# Nanobody design against the FAD assembly factor SdhE

The nanobody covered a mostly helical surface of bacterial SdhE, formed by the C-terminal helix and two earlier helical segments. Leucines, isoleucines and a valine lay there among lysines, glutamates and an arginine.

Target sequence: MDILRKKLLFRSSHRGTKEMDILLGTFFKDNYDLLNEKELLEFKLLLMITDKALSDWLIMGKNAPEIDNIEISKRLKEYVIKRALKN

Starting nanobody: QVQLQESGGGLVMTGGSLRLSCAVSGRTFSVLVMAWFRQAPGKEREFVSGMFWDGSFKYSADSVKDRFTISRDKTKNTVYLQMNSLKPEDTAVYYCAAITLGGRNATPDNLFKVYWGQGTQVTVSS

Co-folded model of the target and the binder:
Amino acid sequence: MDILRKKLLFRSSHRGTKEMDILLGTFFKDNYDLLNEKELLEFKLLLMITDKALSDWLIMGKNAPEIDNIEISKRLKEYVIKRALKN
Amino acid sequence: QVQLQESGGGLVMTGGSLRLSCAVSGRTFSVLVMAWFRQAPGKEREFVSGMFWDGSFKYSADSVKDRFTISRDKTKNTVYLQMNSLKPEDTAVYYCAAITLGGRNATPDNLFKVYWGQGTQVTVSS
């Protein structure tokens, strides 16, 4: 795992809310070998968004163009619903 | 706590249509995903269709994706399963499920909590 991926794994797992730490951290862990350089930079941008904004967008369904414009956010939503349905 | 009550099941002929309803009450703000599952006699419960509570990212099992549509009425907190072109193999008890995040005690193994309805019988006859 390269330096960028190691930094992103740590940052995605230590955001400050338990549920978001788990969702983002496991998303990255499950996908880190599949992300190209562009997608890794997009994930970095996603991590710069506050937990409140991400939670409002992902959980409460609040419209957030700044998140939707980050292409990897669509993969995050897909990951979350598929994981939720496997329970 | 989330409470679910299904309705709309019954007997229908092959090729017919049926719409199931799921009334959702309680802490509905905590619901992340709504889903329908079904269980036929002697088989395990299987996923049918699901969506985020906000109506986005609808997802259905391959066996039903061209025939069944999940939707939600935001004004009533009611989730629907529209079932068209029904076949005898669709005969099952259909369950509504609400999926929430596990809260402060969440772990990777128990991230989600699932609330189930009591189920409604759908029987498709020849």
């Amino acid at each position: 795992m390269d330096i960028l991926r190691k930094k992103l794994l740590f940052r995605s797992s230590h955001r400050g809310t338990k549920e978001m730490d788990i969702l983002l951290g496991t998303f990255f862990k499950d996908n880190y070998d599949l992300l190209n350089e562009k997608e890794l930079l997009e994930f970095k941008l996603l991590l710069m968004i506050t937990d409140k904004a991400l939670s409002d967008w992902l959980i409460m369904g609040k419209n957030a163009p700044e998140i939707d414009n980050i292409e990897i956010s669509k993969r995050l939503k897909e990951y979350v619903i598929k994981r939720a349905l496997k329970n | 706590q989330v409470q679910l009550q299904e309705s709309g099941g019954g007997l229908v002929m092959t090729g017919g249509s049926l719409r199931l309803s799921c009334a959702v009450s309680g802490r509905t703000f905590s619901v992340l995903v709504m889903a329908w599952f079904r269980q036929a006699p002697g088989k395990e419960r299987e996923f049918v269709s699901g969506m985020f509570w906000d109506g986005s990212f609808k997802y259905s099992a391959d066996s039903v994706k061209d025939r069944f549509t999940i939707s939600r009425d935001k004004t009533k907190n009611t989730v629907y399963l529209q079932m068209n072109s029904l076949k005898p193999e669709d005969t099952a008890v259909y369950y509504c499920a609400a999926i929430t995040l596990g809260g402060r005690n969440a772990t990777p193994d128990n991230l989600f909590k699932v609330y189930w309805g009591q189920g409604t019988q759908v029987t498709v006859s020849s």

All structures and binding outcomes here were computed, not measured. Residues are numbered sequentially along each chain, not by an antibody scheme. Every edit was in the nanobody, and each candidate was compared with its parent, the best design up to then.

## 1. G50R and F52W

In CDR2, Gly50 only grazed target Ile81, while Phe52 lay against target Leu58, Lys77, Val80 and Ile81. The candidate was expected to be a weaker binder and was dropped. It had no reliable pose; both edits added bulk near Ile81, which may have crowded the site.

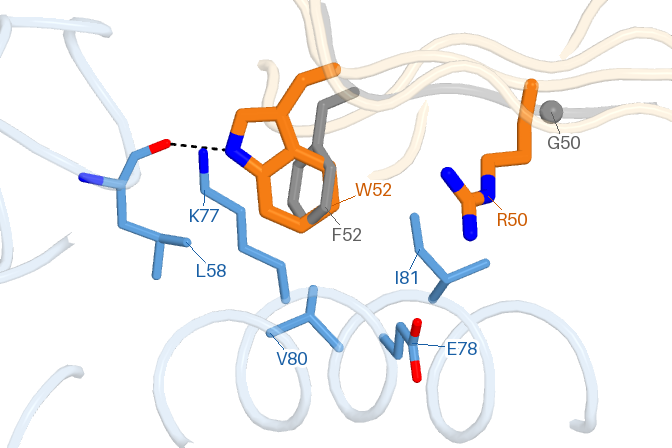
F52W and G50R near target Leu58, Lys77, Val80 and Ile81, with old side chains gray, new ones orange and target residues blue. Throughout, dashed lines are the polar contacts of just the one model drawn; the text follows the consensus of the predictions, so the two can differ.

## 2. F57L, L111V and V114S

Phe57 in CDR2 touched target Lys77, Glu78 and Ile81. In CDR3, Leu111 met target Ile22 and Leu23, and Val114 brushed Asn87. The result was a predicted gain, and this became the parent. Leu57 gave up Ile81, Val111 added target Glu19, and Ser114 hydrogen-bonded to Asn87. A hydroxyl plausibly suited that polar chain end, though no edit was isolated.

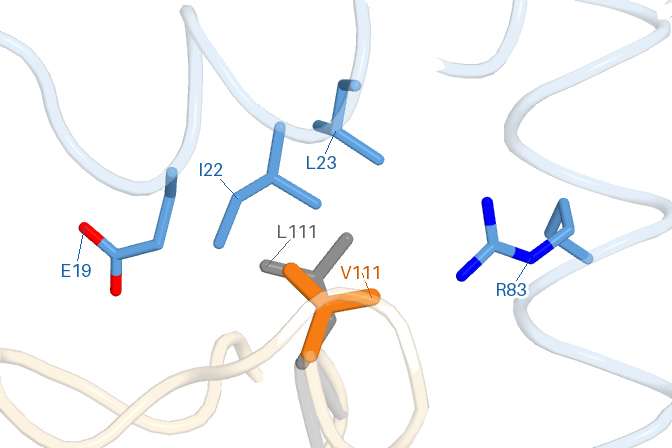
L111V by target Glu19, Ile22, Leu23 and Arg83, with the old binder laid onto the new pose.

## 3. I99L, L101K and K113T

Within CDR3, Ile99 contacted target Ala84, Leu101 met Glu19 and Ile59, and Lys113 skimmed Asn87. These edits were predicted to weaken binding greatly and were discarded. No dependable pose emerged. Lysine at 101 might have paired with Glu19, but charge beside nonpolar Ile59 may have cost more.

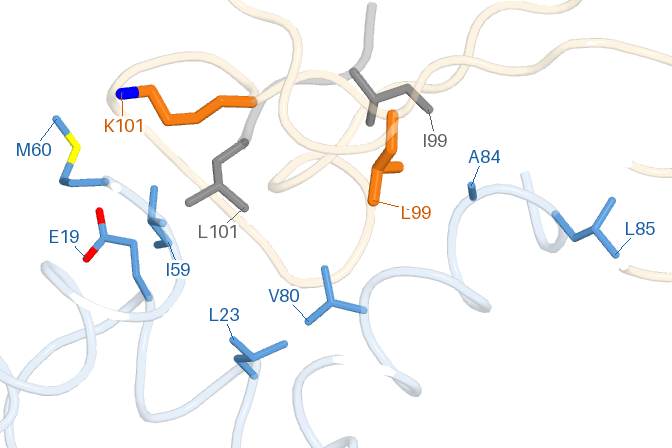
L101K and I99L near target Glu19, Ile59 and Ala84.

## 4. F52Y and D54A

Phe52 rested on target Lys77, Val80 and Ile81, while Asp54, also in CDR2, touched Gly61 and formed a salt bridge with Lys77. The pair was predicted to strengthen binding and was carried forward. Tyr52 added target Leu58 and hydrogen bonds to the backbone of Lys77 and Ile81, and Ala54 met Met60. These contacts apparently outweighed losing both the salt bridge and binder Ser56's hydrogen bond to Lys77.

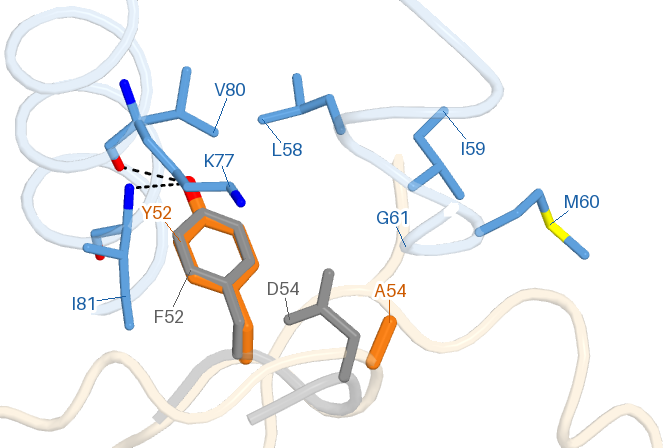
F52Y and D54A among target Leu58, Met60, Gly61, Lys77 and Ile81.

## 5. G50M and V111E

Gly50 lay just within reach of target Ile81 and Leu85, and Val111 leaned on Ile22 and Leu23. A large predicted loss left the parent in place. The complex could not be modelled with confidence. Glutamate probably suited the hydrophobic pair poorly, and methionine may have lacked room.

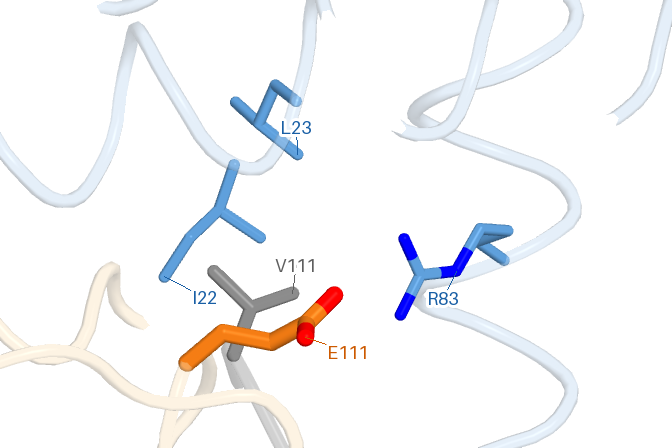
V111E beside target Ile22, Leu23 and Arg83, with the variant laid onto the parent's pose.

## 6. V33F, Y52L and F112H

Val33 in CDR1 touched target Ile81, Ala84 and Leu85. Tyr52 occupied its site between Leu58 and the C-terminal helix, and Phe112 in CDR3 spanned target Leu23, Val80, Arg83, Ala84 and Asn87. The set was predicted to be very harmful and was rejected. No convincing pose was found. Added bulk at 33, a lost ring at 52 and polarity at 112 could each have disturbed hydrophobic packing.

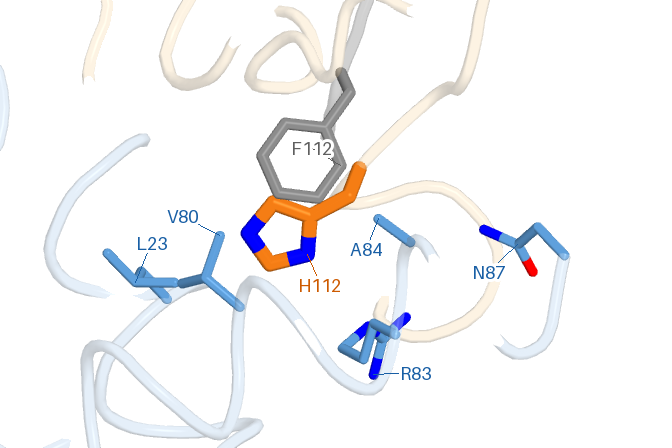
F112H near target Leu23, Val80, Arg83, Ala84 and Asn87.

## 7. V31I, Y52F and L57N

Val31 in CDR1 grazed target Ile59, Tyr52 hydrogen-bonded to the helix backbone, and Leu57 lay along target Lys77 and Glu78. This candidate was expected to be a much weaker binder and went no further. Ile31 remained marginal, Phe52 kept its neighbors without the hydrogen bonds, and Asn57 only brushed Lys77. Binder Gly103 and Arg104 also lost backbone hydrogen bonds to target Glu19 and Lys18, so the cost may have been spread across loops.

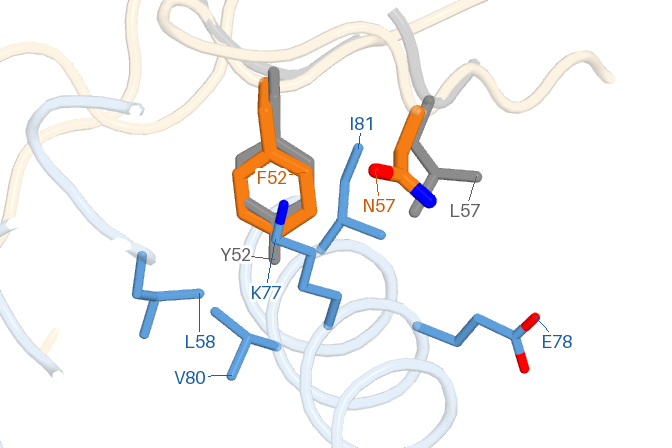
Y52F and L57N near target Leu58, Lys77, Glu78 and Ile81.

## 8. Y52H and V111T

Tyr52 contacted target Leu58, Lys77, Val80 and Ile81, while Val111 covered Ile22 and Leu23. Together the edits gave a predicted loss and were not kept. His52 hydrogen-bonded to the backbone of Leu58 but left Val80, and Thr111 abandoned its hydrophobic partners to hydrogen-bond with target Arg83. The new bonds seemingly did not repay the lost nonpolar contact, and CDR3's bonds to target Lys18 also disappeared.

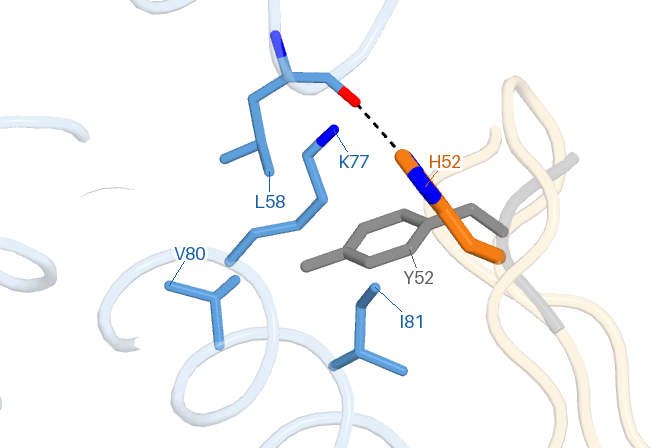
Y52H among target Leu58, Lys77, Val80 and Ile81.

## 9. Y52F, I99V and F112I

Tyr52 held the target backbone at Lys77 and Ile81, Ile99 met Ala84 and Leu85, and Phe112 reached from Leu23 to Asn87. Binding was predicted to weaken sharply, so the parent stayed. Without a trustworthy pose the cause was unclear, although shrinking three interface residues at once may have left gaps.

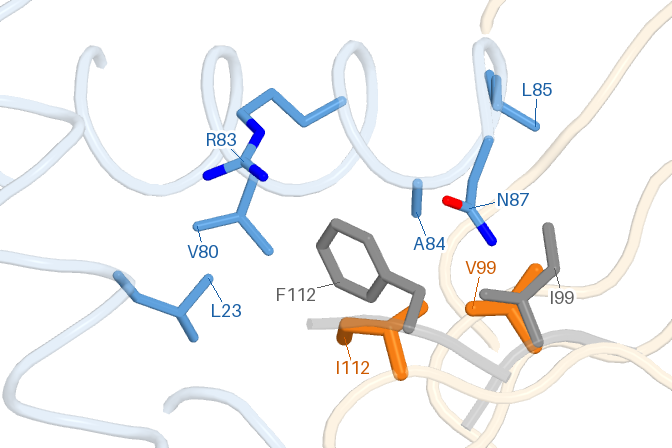
F112I and I99V near target Leu23, Arg83, Ala84 and Leu85, with the variant laid onto the parent's pose.

## 10. G50P, R104T and V111I

Gly50 skimmed target Ile81 and Leu85, Arg104 in CDR3 made a backbone hydrogen bond to Lys18, and Val111 touched Ile22 and Leu23. The edits were predicted to be harmless but no improvement, and were not adopted. Pro50 made fuller contact with Ile81 and Leu85, Thr104 lost the hydrogen bond, and Ile111 exchanged Leu23 for Glu19. The changes may have offset one another, with compact proline apparently fitting at 50.

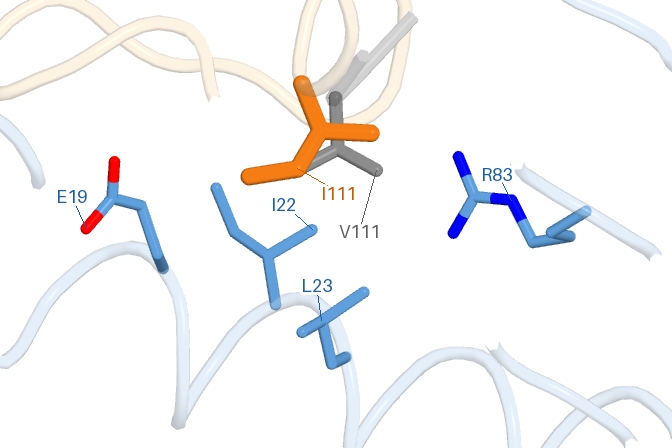
V111I by target Glu19, Ile22 and Leu23, with the old binder laid onto the new pose.

## 11. Y52M and A54D

Tyr52 bridged target Leu58 and the C-terminal helix, and Ala54 rested on Met60. The pair was predicted to be harmful and was set aside. Asp54 regained target Gly61 and the Lys77 salt bridge, but Met52 retained only Ile81. A flexible chain probably could not replace the ring's broad surface.

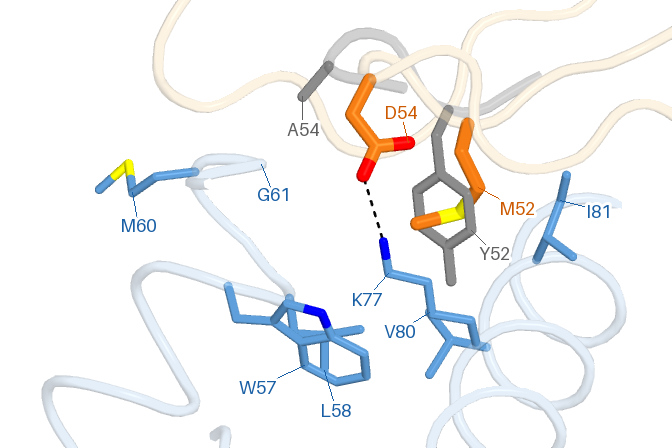
Y52M and A54D near target Leu58, Met60, Gly61, Lys77 and Ile81.

## 12. V33P, R104V and V111P

Val33 contacted target Ile81, Ala84 and Leu85, Arg104 bonded through its backbone to Lys18, and Val111 met Ile22 and Leu23. The predicted loss was large, and the parent was retained. Pro33 left the helix for target Ile59, and binder Tyr52 lost its bond to Ile81. Val104 kept the Lys18 bond and Pro111 added target Arg83, so suspicion fell on position 33, although either proline could have distorted its loop.

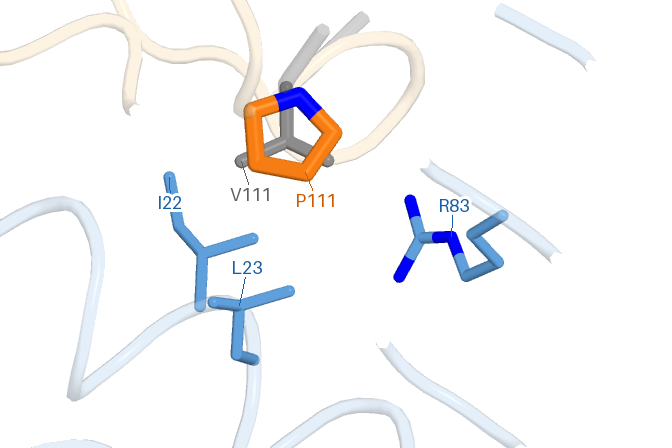
V111P beside target Ile22, Leu23 and Arg83.

## 13. A54D and L57N

Ala54 touched target Met60, and Leu57 ran along Lys77 and Glu78. Predicted binding was essentially unchanged, and the parent stood. Asp54 only grazed target Gly61 and Lys77, Asn57 moved to Ile81, and binder Ser56 regained its Lys77 hydrogen bond. This tolerance suggested that Met52 drove the loss in candidate 11, and that Asn57 alone did not explain candidate 7.

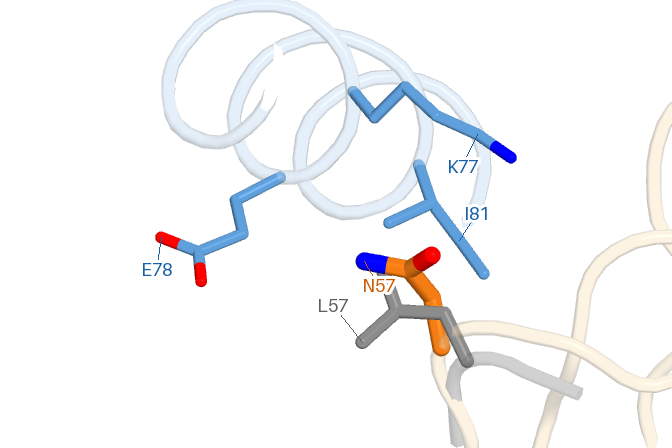
L57N near target Lys77, Glu78 and Ile81.

## 14. Y52F, L57F and F112I

Tyr52 hydrogen-bonded to the helix backbone, Leu57 met target Lys77 and Glu78, and Phe112 touched Leu23, Val80, Arg83, Ala84 and Asn87. The combination was predicted to be helpful and became the parent. The pose shifted: Phe52 kept its neighbors without hydrogen bonds, Phe57 extended to target Lys74 and Ile81, and Ile112 settled against Ile22, Leu23 and Arg83. Binder Phe37, in the framework, gained target Lys82 and Ala84. Since Y52F and F112I also appeared in candidate 9, their value probably depended on restoring Phe57, keeping Ile99, or both.

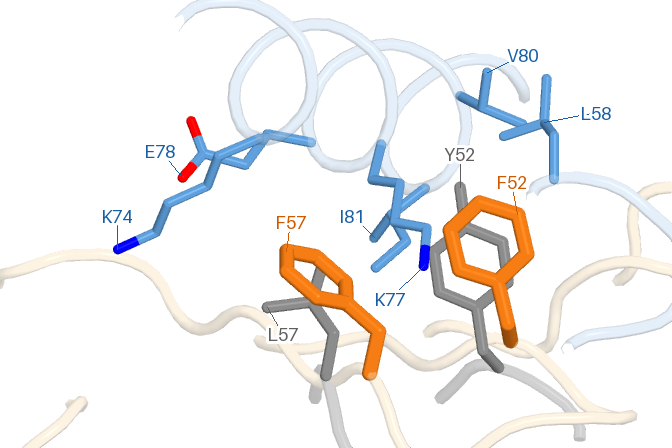
Y52F and L57F along target Leu58, Lys74, Lys77, Glu78 and Ile81.

## 15. A54N, F57W and I112L

Ala54 contacted target Met60, Phe57 covered Lys74, Lys77, Glu78 and Ile81, and Ile112 met Ile22, Leu23 and Arg83. Expected to be a far weaker binder, the candidate was dropped. Asn54 added hydrogen bonds to the backbone of target Leu58 and Ile59, Trp57 kept the same partners, and Leu112 traded Ile22 for Val80. Binder Val111 lost target Lys18 and Glu19, but the contacts did not explain so large a decline.

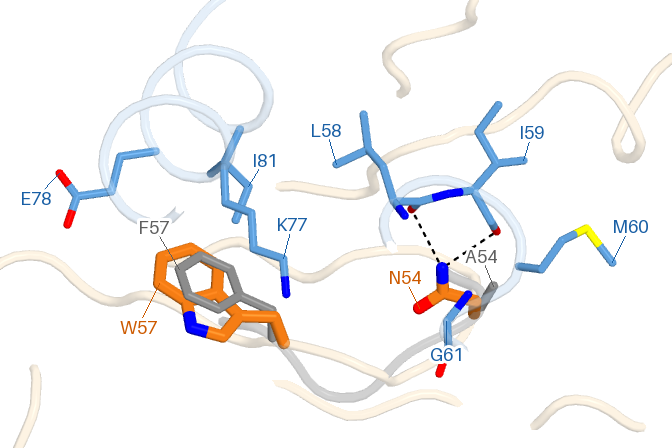
F57W and A54N near target Leu58, Ile59, Met60, Lys77 and Glu78.

## 16. F52S, A106V and S114R

Phe52 lay against target Leu58, Lys77, Val80 and Ile81. In CDR3, Ala106 made a backbone hydrogen bond to target Lys18, and Ser114 touched Ala84. These edits brought a large predicted loss and were discarded. The pose was uncertain. Serine probably left the ring's site empty, and arginine may have been unwelcome near the target's basic C-terminus.

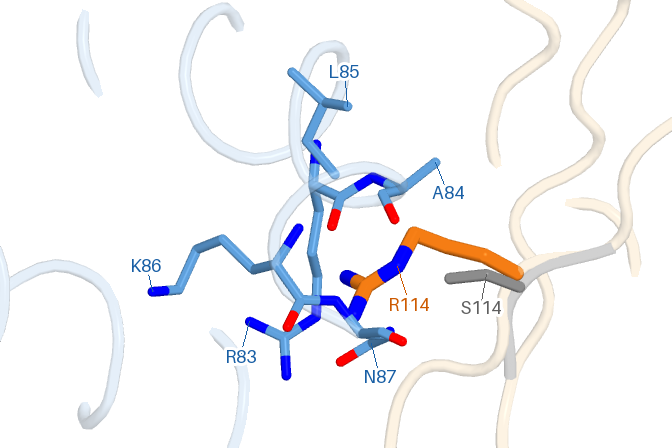
S114R near target Arg83, Ala84 and Asn87, with the variant laid onto the parent's pose.

## The final design and what SdhE wants

Candidate 14 was the best overall, with a confidently modelled interface and much stronger predicted binding than the start. It carried D54A, L111V, F112I and V114S, positions 52 and 57 having returned to phenylalanine.

Final sequence: QVQLQESGGGLVMTGGSLRLSCAVSGRTFSVLVMAWFRQAPGKEREFVSGMFWAGSFKYSADSVKDRFTISRDKTKNTVYLQMNSLKPEDTAVYYCAAITLGGRNATPDNVIKSYWGQGTQVTVSS

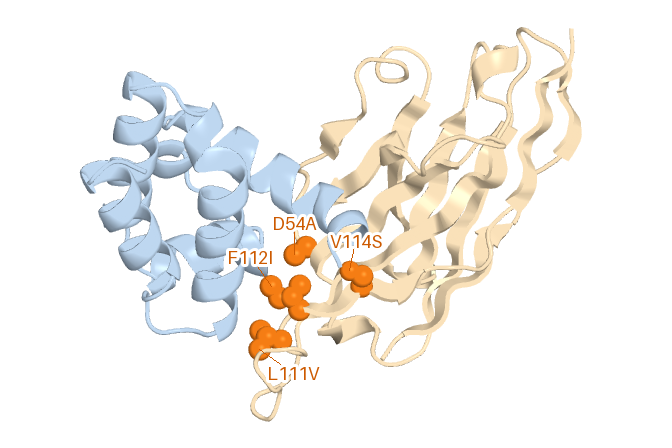
The final complex, with SdhE pale blue, the nanobody pale orange and side chains that differ from the start as orange spheres.

The predictions favored nonpolar cover along the target's C-terminal helix, though no edit was tested alone. Binder position 52 did best with phenylalanine or tyrosine against target Leu58, Lys77, Val80 and Ile81. Phe57 lay along target Lys74, Lys77, Glu78 and Ile81, but that position also accepted leucine or asparagine. Binder Val33, Ile99 and framework residues including Phe37, Phe47 and Trp116 covered the helix from Val80 to Leu85.

Around target Ile22 and Leu23, the predictions favored branched hydrophobic side chains, with valine or isoleucine at binder position 111 and, depending on context, isoleucine at 112. Binder Leu32 and Leu101 covered target Ile59, and the CDR3 backbone held Lys18. Small side chains served at binder positions 54 and 114, and the salt bridge to target Lys77 was dispensable.

The predictions argued against candidates with long side chains at binder position 50, polar or charged ones at 101, 111 or 112, tryptophan at 52 or 57, or replacements for Val33 or Ile99. They most consistently disfavored anything but phenylalanine or tyrosine at 52.